Side-chain swaps in a minibinder against a bacterial DUF4258 protein

The target is a bacterial DUF4258 domain-containing protein: MSIAPDFIRNGIEKQTYEISLHADDERIADGLTISELEFALSQGKILEQYPNDPRGESCLTVGFTHDGIPVHVVCGKSPSGHLILVTVYIPTMPK

The starting binder is a 69-residue miniprotein: QRPFDELTPEEKRIFVRLFKRMIRRVRAIRARTGPPTKADFRRQFRQFKRDLARELGESEENIDEFFAQ

Co-folded model of the target and the binder:
Amino acid sequence: MSIAPDFIRNGIEKQTYEISLHADDERIADGLTISELEFALSQGKILEQYPNDPRGESCLTVGFTHDGIPVHVVCGKSPSGHLILVTVYIPTMPK
Amino acid sequence: QRPFDELTPEEKRIFVRLFKRMIRRVRAIRARTGPPTKADFRRQFRQFKRDLARELGESEENIDEFFAQ
Repeated sequence: MSIAPDFIRNGIEKQTYEISLHADDERIADGLTISELEFALSQGKILEQYPNDPRGESCLTVGFTHDGIPVHVVCGKSPSGHLILVTVYIPTMPK
Repeated sequence: QRPFDELTPEEKRIFVRLFKRMIRRVRAIRARTGPPTKADFRRQFRQFKRDLARELGESEENIDEFFAQ
């Protein structure tokens, strides 16, 4: 099974998505606001699908903030069936 | 406006290649002159979109809408 783009967009639009503690820590460390994350993710494009991940299906997205800052998000499905953001990363930032 | 899933495999490869080029350009700015500014990001994103429009045979307006939705 794979994650559909509409699943991601609906999770943002309906505000039913969850953010893991790890992803939220990463977001804060990169100085990315919730509004910027939601904007980038709502326009996000799925670059890779990980349907066989032992922890459950996930995908890698790319989106851009209003200022053109690229944002990667690893998206998965929570046990409740909602979108969960597993990792948030700005690929132009040093680690 | 086409969703990303309606791009052919070749068009998706073009997208990824141009995106990686944008990332390299922004990283080069950081290495040369320090943290990229918002103007740097806006300029590089605009160039990425122009390159994408050219290589996909799309108008710049269609590419702008692609990223708006």

All structures and binding outcomes described here are predictions, with no experimental measurement behind them.

In the Arg27Lys + Arg30Lys mutant, predicted recognition of the target is intact. Both arginines sit on the binder's first helix and hydrogen-bond to the backbone of a target loop, Arg27 at Pro91 and Arg30 at Thr92. The lysines keep the positive charge but only graze that loop, which suggests that these hydrogen bonds are dispensable when the replacements are long and polar. The starting design remains the running best.

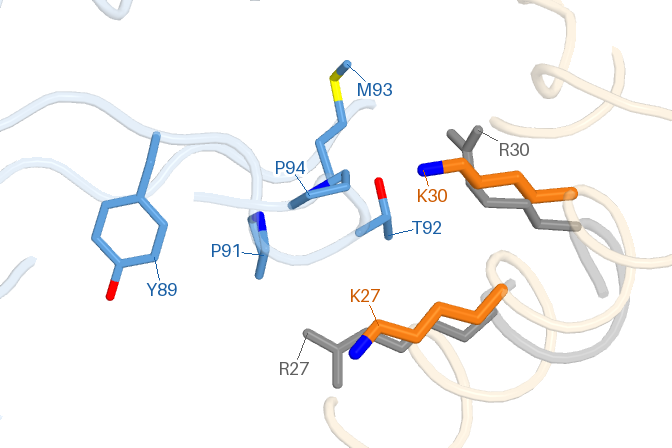
Arg27Lys + Arg30Lys beside target Pro91, Thr92, Met93 and Pro94, with old side chains in gray, new ones in orange and target residues in blue. The close-ups each come from a single predicted structure, whose polar contacts are dashed; the discussion ignores those that don't recur across predictions.

With Arg27Leu, the binder is predicted to rank far below the running best. Leucine's side chain cannot hydrogen-bond to target Pro91, and the mutant has no reliable placement on the target. Since lysine also gives up that bond and is tolerated, the likelier trouble is a branched hydrocarbon where a flexible polar group used to meet the target backbone.

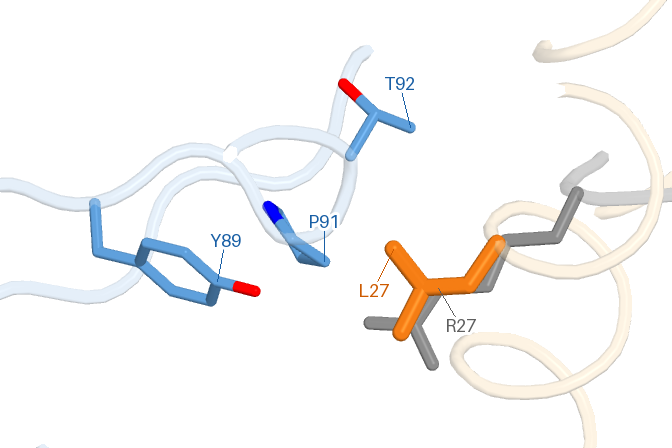
Arg27Leu beside target Tyr89, Pro91 and Thr92.

In the presence of Phe4Tyr, modelled binding appears enhanced. Phe4, in the binder's N-terminal loop, rests against Lys45 and Ile46 of a target strand. Tyrosine keeps the ring and adds a hydroxyl, but retains only the Lys45 contact. Elsewhere, binder Phe67 takes over from Phe66 in packing against Lys45, and binder Gln69 meets target Phe39. These small rearrangements do not clearly explain the gain. The mutant becomes the running best.

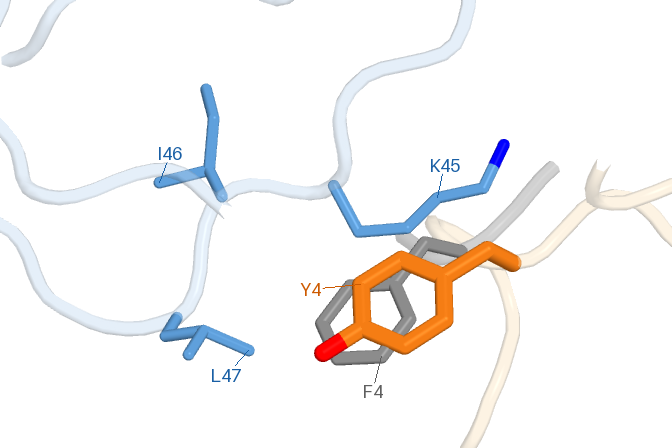
Phe4Tyr with target Lys45, Ile46 and Leu47.

In the Phe66Asn mutant, predicted recognition is far poorer. Phe66, on the binder's third helix, makes a backbone hydrogen bond to target Lys45. Asparagine could in principle make the same bond, yet no dependable bound structure emerges. The large nonpolar side chain therefore seems to matter, perhaps by holding this helix in position against the target strand.

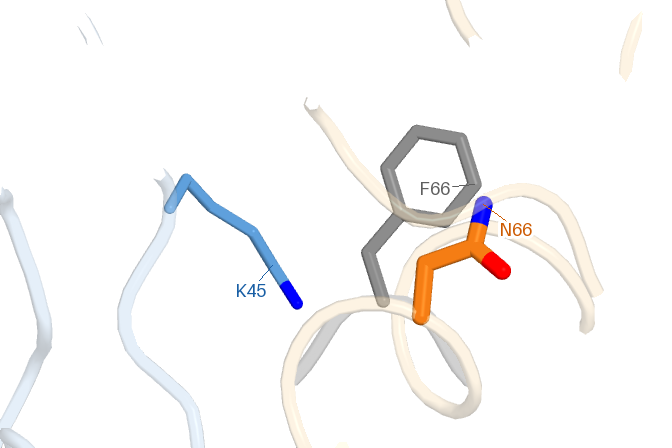
Phe66Asn near target Lys45, with the mutant overlaid on the earlier design's pose.

With Arg27Ile, the binder is expected to fall far below the running best. The arginine that bonds to the backbone of target Pro91 is gone, and the binding geometry becomes uncertain. Isoleucine branches closer to the main chain than leucine does, but fares as badly, which points to their shared nonpolar character more than to a particular shape.

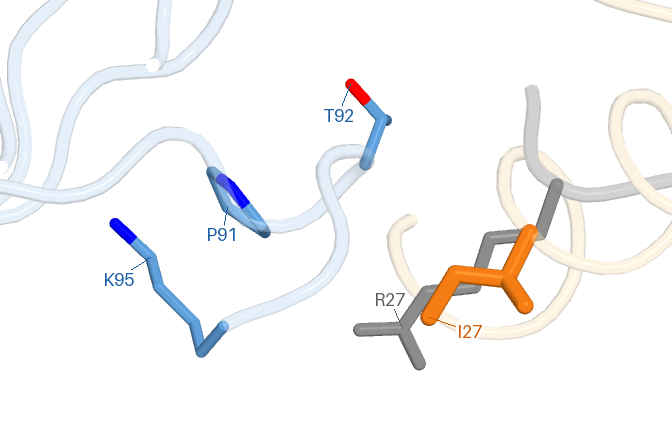
Arg27Ile beside target Pro91, Thr92 and Lys95.

In the presence of Ile23Trp, computed binding appears greatly diminished. Ile23, on the binder's first helix, nestles against target Pro70, Pro91 and Thr92, a surface well suited to a compact aliphatic group. The tryptophan mutant cannot be placed with confidence. Its much larger indole probably does not fit between the helix and the rigid prolines.

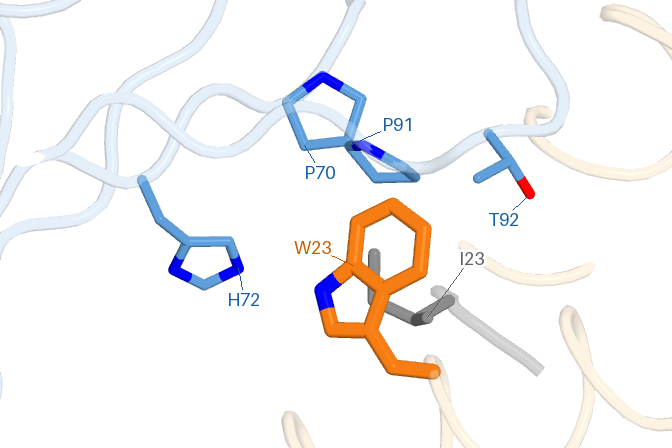
Ile23Trp among target Pro70, His72, Pro91 and Thr92.

In the Arg30Tyr mutant, recognition is predicted to be much poorer. In the running best, binder Arg30 bonds to the backbone of target Thr92 and lies along Met93 and Pro94. With tyrosine, the complex is poorly defined. Given the earlier tolerance of lysine, this position seems to need positive charge, flexibility or both, and a stiff, neutral ring offers neither.

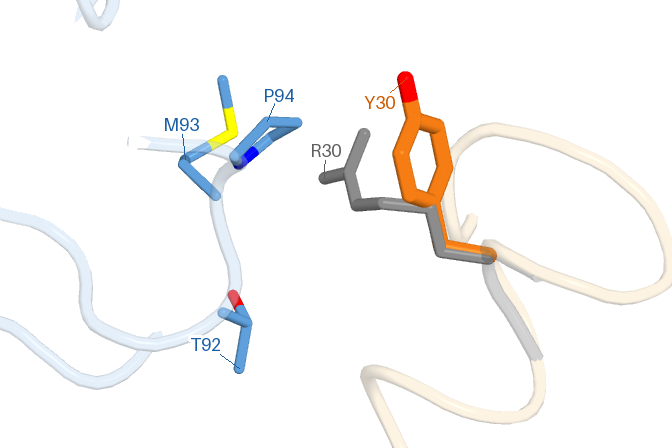
Arg30Tyr near target Thr92, Met93 and Pro94, with the mutant overlaid on the earlier design's pose.

With Asp5Trp, the binder is predicted to rank below the running best. Aspartate and tryptophan both touch target Pro5 from the binder's N-terminal loop, so the added bulk wins no new partner. Meanwhile, binder Phe67 loses its contact with target Lys45, and binder Gln69 parts from target Phe39. Accommodating the indole may shift the way the binder sits.

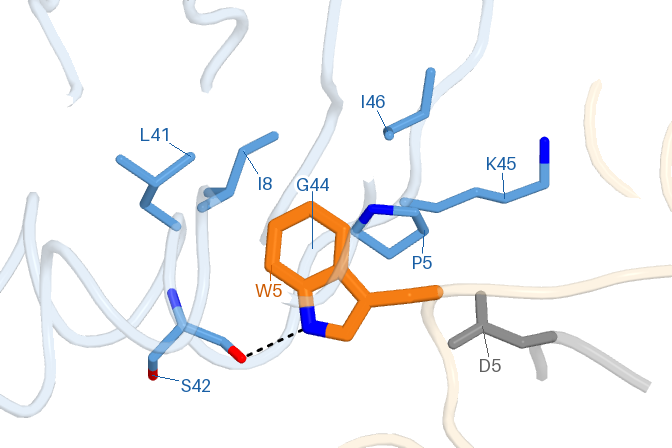
Asp5Trp near target Pro5, Ile8, Lys45 and Ile46, with the old binder overlaid on the new pose.

In the presence of Phe67Met, modelled binding appears greatly enhanced. Phe67, on the binder's third helix, contacts target Lys45 and Phe64, whereas methionine contacts only Phe64. Around it, binder Phe66 again packs against Lys45, and binder Tyr4 extends its reach to target Ile46 and Leu47, although binder Asp5 and Gln69 slip away from target Pro5 and Phe39. A slimmer, more flexible nonpolar side chain plausibly lets the nearby rings settle onto the target strand. The swap joins Phe4Tyr in the running best.

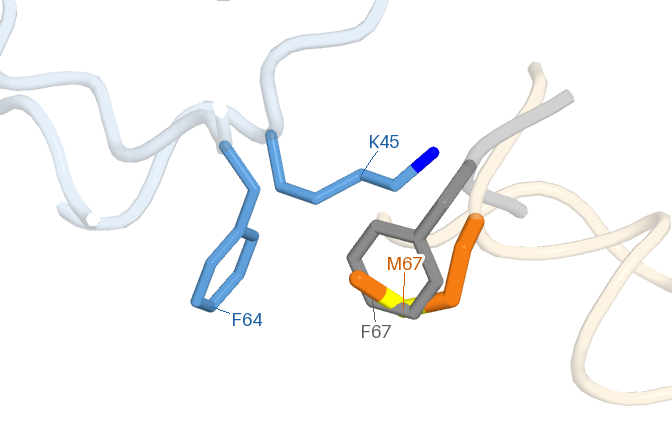
Phe67Met with target Lys45 and Phe64.

In the Asp5Trp + Phe66Ser mutant, predicted recognition is far poorer. Beforehand, binder Asp5 only brushes target Pro5 and Ile46, while binder Phe66 both packs against target Lys45 and bonds to it through the backbone. Afterward, there is no trustworthy arrangement to inspect. The blame cannot be divided, since Asp5Trp is unfavorable alone in an earlier background and serine, like asparagine, removes the ring at position 66.

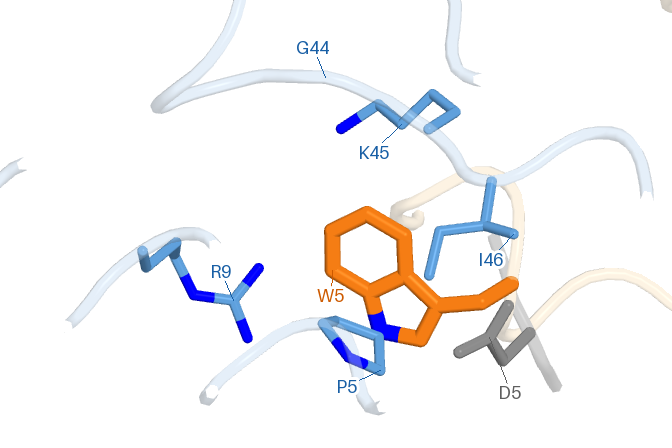
The Asp5Trp swap near target Pro5, Arg9, Lys45 and Ile46, with the mutant overlaid on the earlier design's pose.

With Gln1Met + Phe41Tyr, the binder is expected to rank above the running best. On the binder's second helix, Phe41 lies against target Gly68, Ile69, Pro70 and Thr92. Tyrosine preserves all of this and adds a hydrogen bond to Thr92, a polar partner at the edge of the patch. Binder residue 1 has no lasting contact with the target in either form. The new bond is the more plausible source of the gain, but neither swap is tested alone. Both are carried forward.

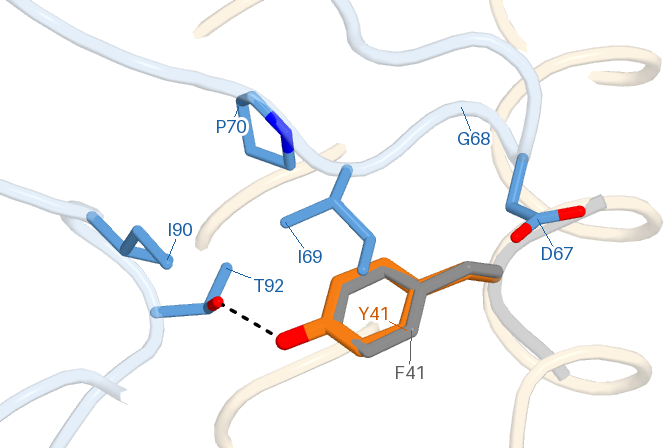
Phe41Tyr with target Gly68, Ile69, Pro70 and Thr92.

In the presence of Ala68Asn, computed binding appears essentially unaffected. Ala68, on the binder's third helix, already makes a backbone hydrogen bond to target Gln43. Asparagine keeps it and also bonds to Gln43 through its side chain. Such a bond may do little more than replace those that both amides would make with water. The running best keeps alanine.

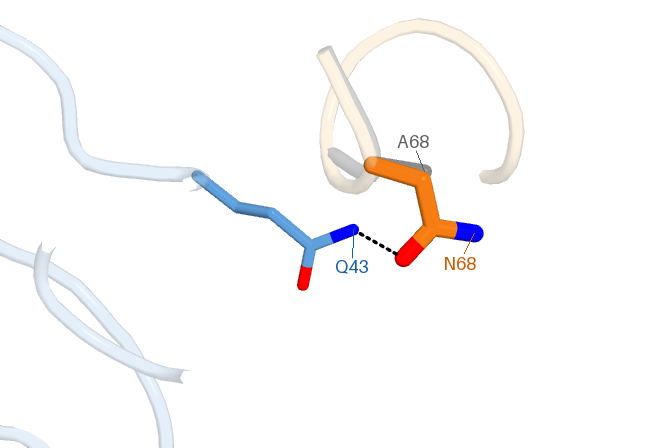
Ala68Asn beside target Gln43.

In the Arg30Lys + Arg42Tyr mutant, recognition is predicted to be much poorer. Binder Arg30 normally bonds to the backbone of target Thr92. Arg42, on the binder's second helix, holds target Asp67 through packing, a salt bridge and a hydrogen bond between backbones. The mutant finds no well-defined position. Because lysine at 30 is tolerated in an earlier pairing, suspicion falls on the loss of the charge pair at 42, though that swap is not isolated.

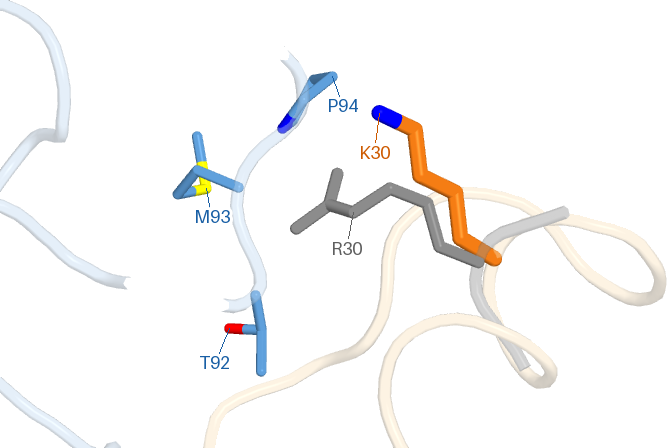
The Arg30Lys swap near target Thr92, Met93 and Pro94, with the mutant overlaid on the earlier design's pose.

With Tyr4Glu, the binder is predicted to rank below the running best. Tyr4 spreads across target Lys45, Ile46 and Leu47, but glutamate makes no persistent contact, even with the oppositely charged lysine. The loop appears to rearrange: binder Leu7 meets Lys45, and binder Asp5 forms a salt bridge with target Arg9 while approaching the like charge of target Asp6. These contacts apparently do not make up for the lost aromatic packing.

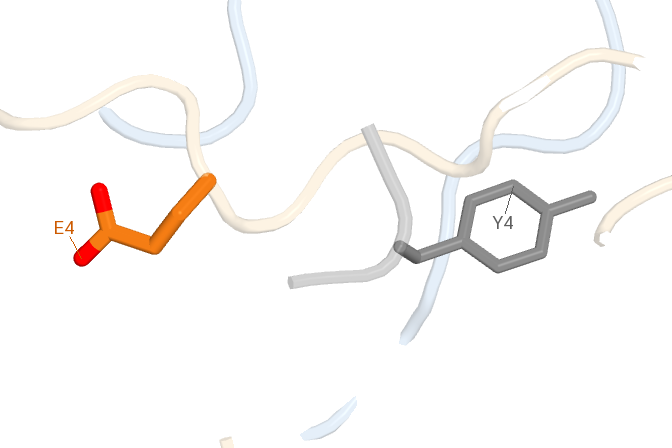
Tyr4Glu, with the old binder overlaid on the new pose and no target residue near enough to be drawn.

In the presence of Arg27Gln + Ala68Asn, modelled binding appears about unchanged. Binder Gln27 trades the hydrogen bond to target Pro91 for packing against Thr92, and binder Asn68 again adds a bond to target Gln43. As Ala68Asn is neutral alone, glutamine seems an adequate substitute, suggesting that position 27 needs polarity more than charge. Neither swap is kept.

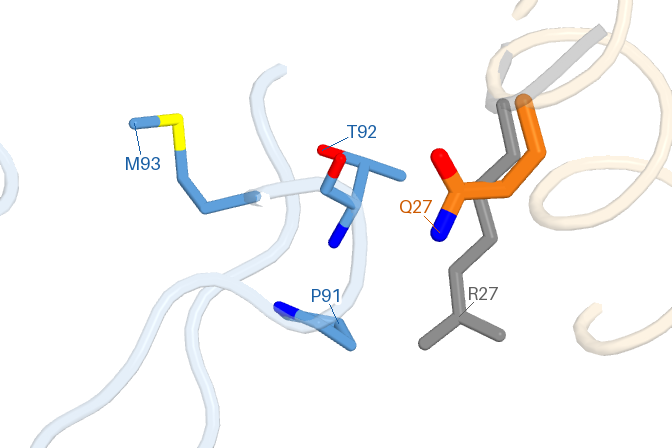
Arg27Gln beside target Pro91, Thr92 and Met93.

In the Phe48Tyr + Phe66Lys mutant, predicted recognition is far poorer. Phe48, on the binder's second helix, ordinarily rests against target Phe64, and binder Phe66 against target Lys45. The mutant's placement is too uncertain to reveal new contacts. Tyrosine may push a hydroxyl into a nonpolar cluster, while lysine removes a ring and could repel Lys45. Either might be responsible, although every mutant lacking Phe66 fares badly.

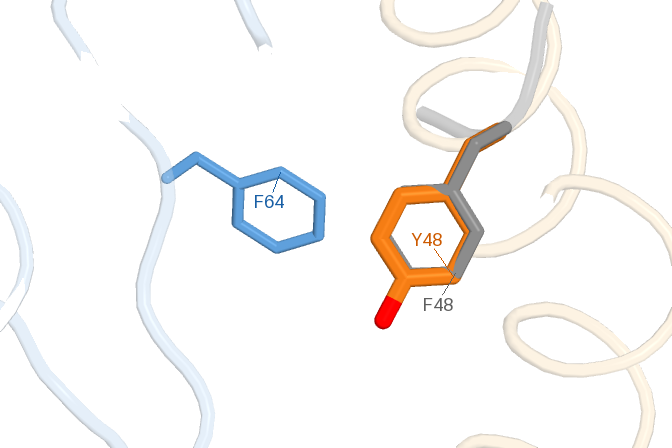
The Phe48Tyr swap near target Phe64, with the mutant overlaid on the earlier design's pose.

The best design of the series carries Gln1Met + Phe4Tyr + Phe41Tyr + Phe67Met and is predicted to bind far better than the start, with a confidently modelled interface. Its sequence is: MRPYDELTPEEKRIFVRLFKRMIRRVRAIRARTGPPTKADYRRQFRQFKRDLARELGESEENIDEFMAQ

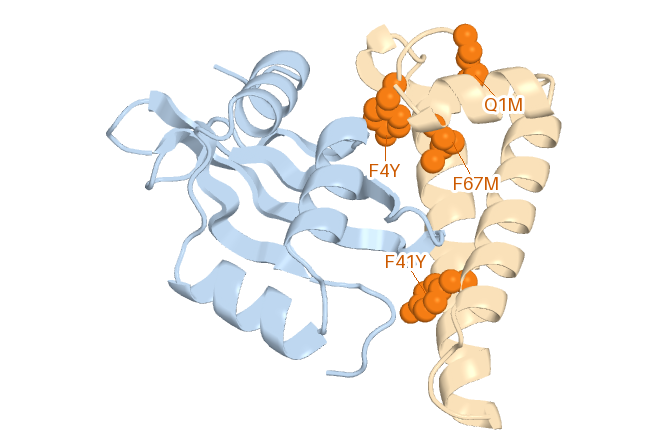
The whole final complex, with the target in pale blue, the binder in pale orange and the side chains that differ from the start as orange spheres.

The predictions favor a binder that covers the target's strands with nonpolar side chains. Binder Phe19, Met22, Phe45, Phe48 and Met67 gather around target Phe64, while binder Phe15 covers target Leu47 and Val62. Of these positions only 67 is varied alone, and there flexible methionine is much preferred to phenylalanine. Along the target strand from Lys45 to Leu47, the models favor aromatic rings, namely binder Tyr4 and Phe66. Near target Pro70 and Thr92, they favor a compact residue at binder position 23 and, with less certainty, a tyrosine at 41 that both packs and hydrogen-bonds.

At the target's loops, polar side chains are favored: arginine, lysine or glutamine at binder position 27, and arginine or lysine at 30. Binder Lys38 and Arg42 supply positive charge opposite target Asp67. The changes predicted to weaken binding, and so best avoided, are branched hydrocarbons at 27, tryptophan at 5 or 23, tyrosine at 30 and probably at 42, glutamate at 4, and polar replacements for Phe66.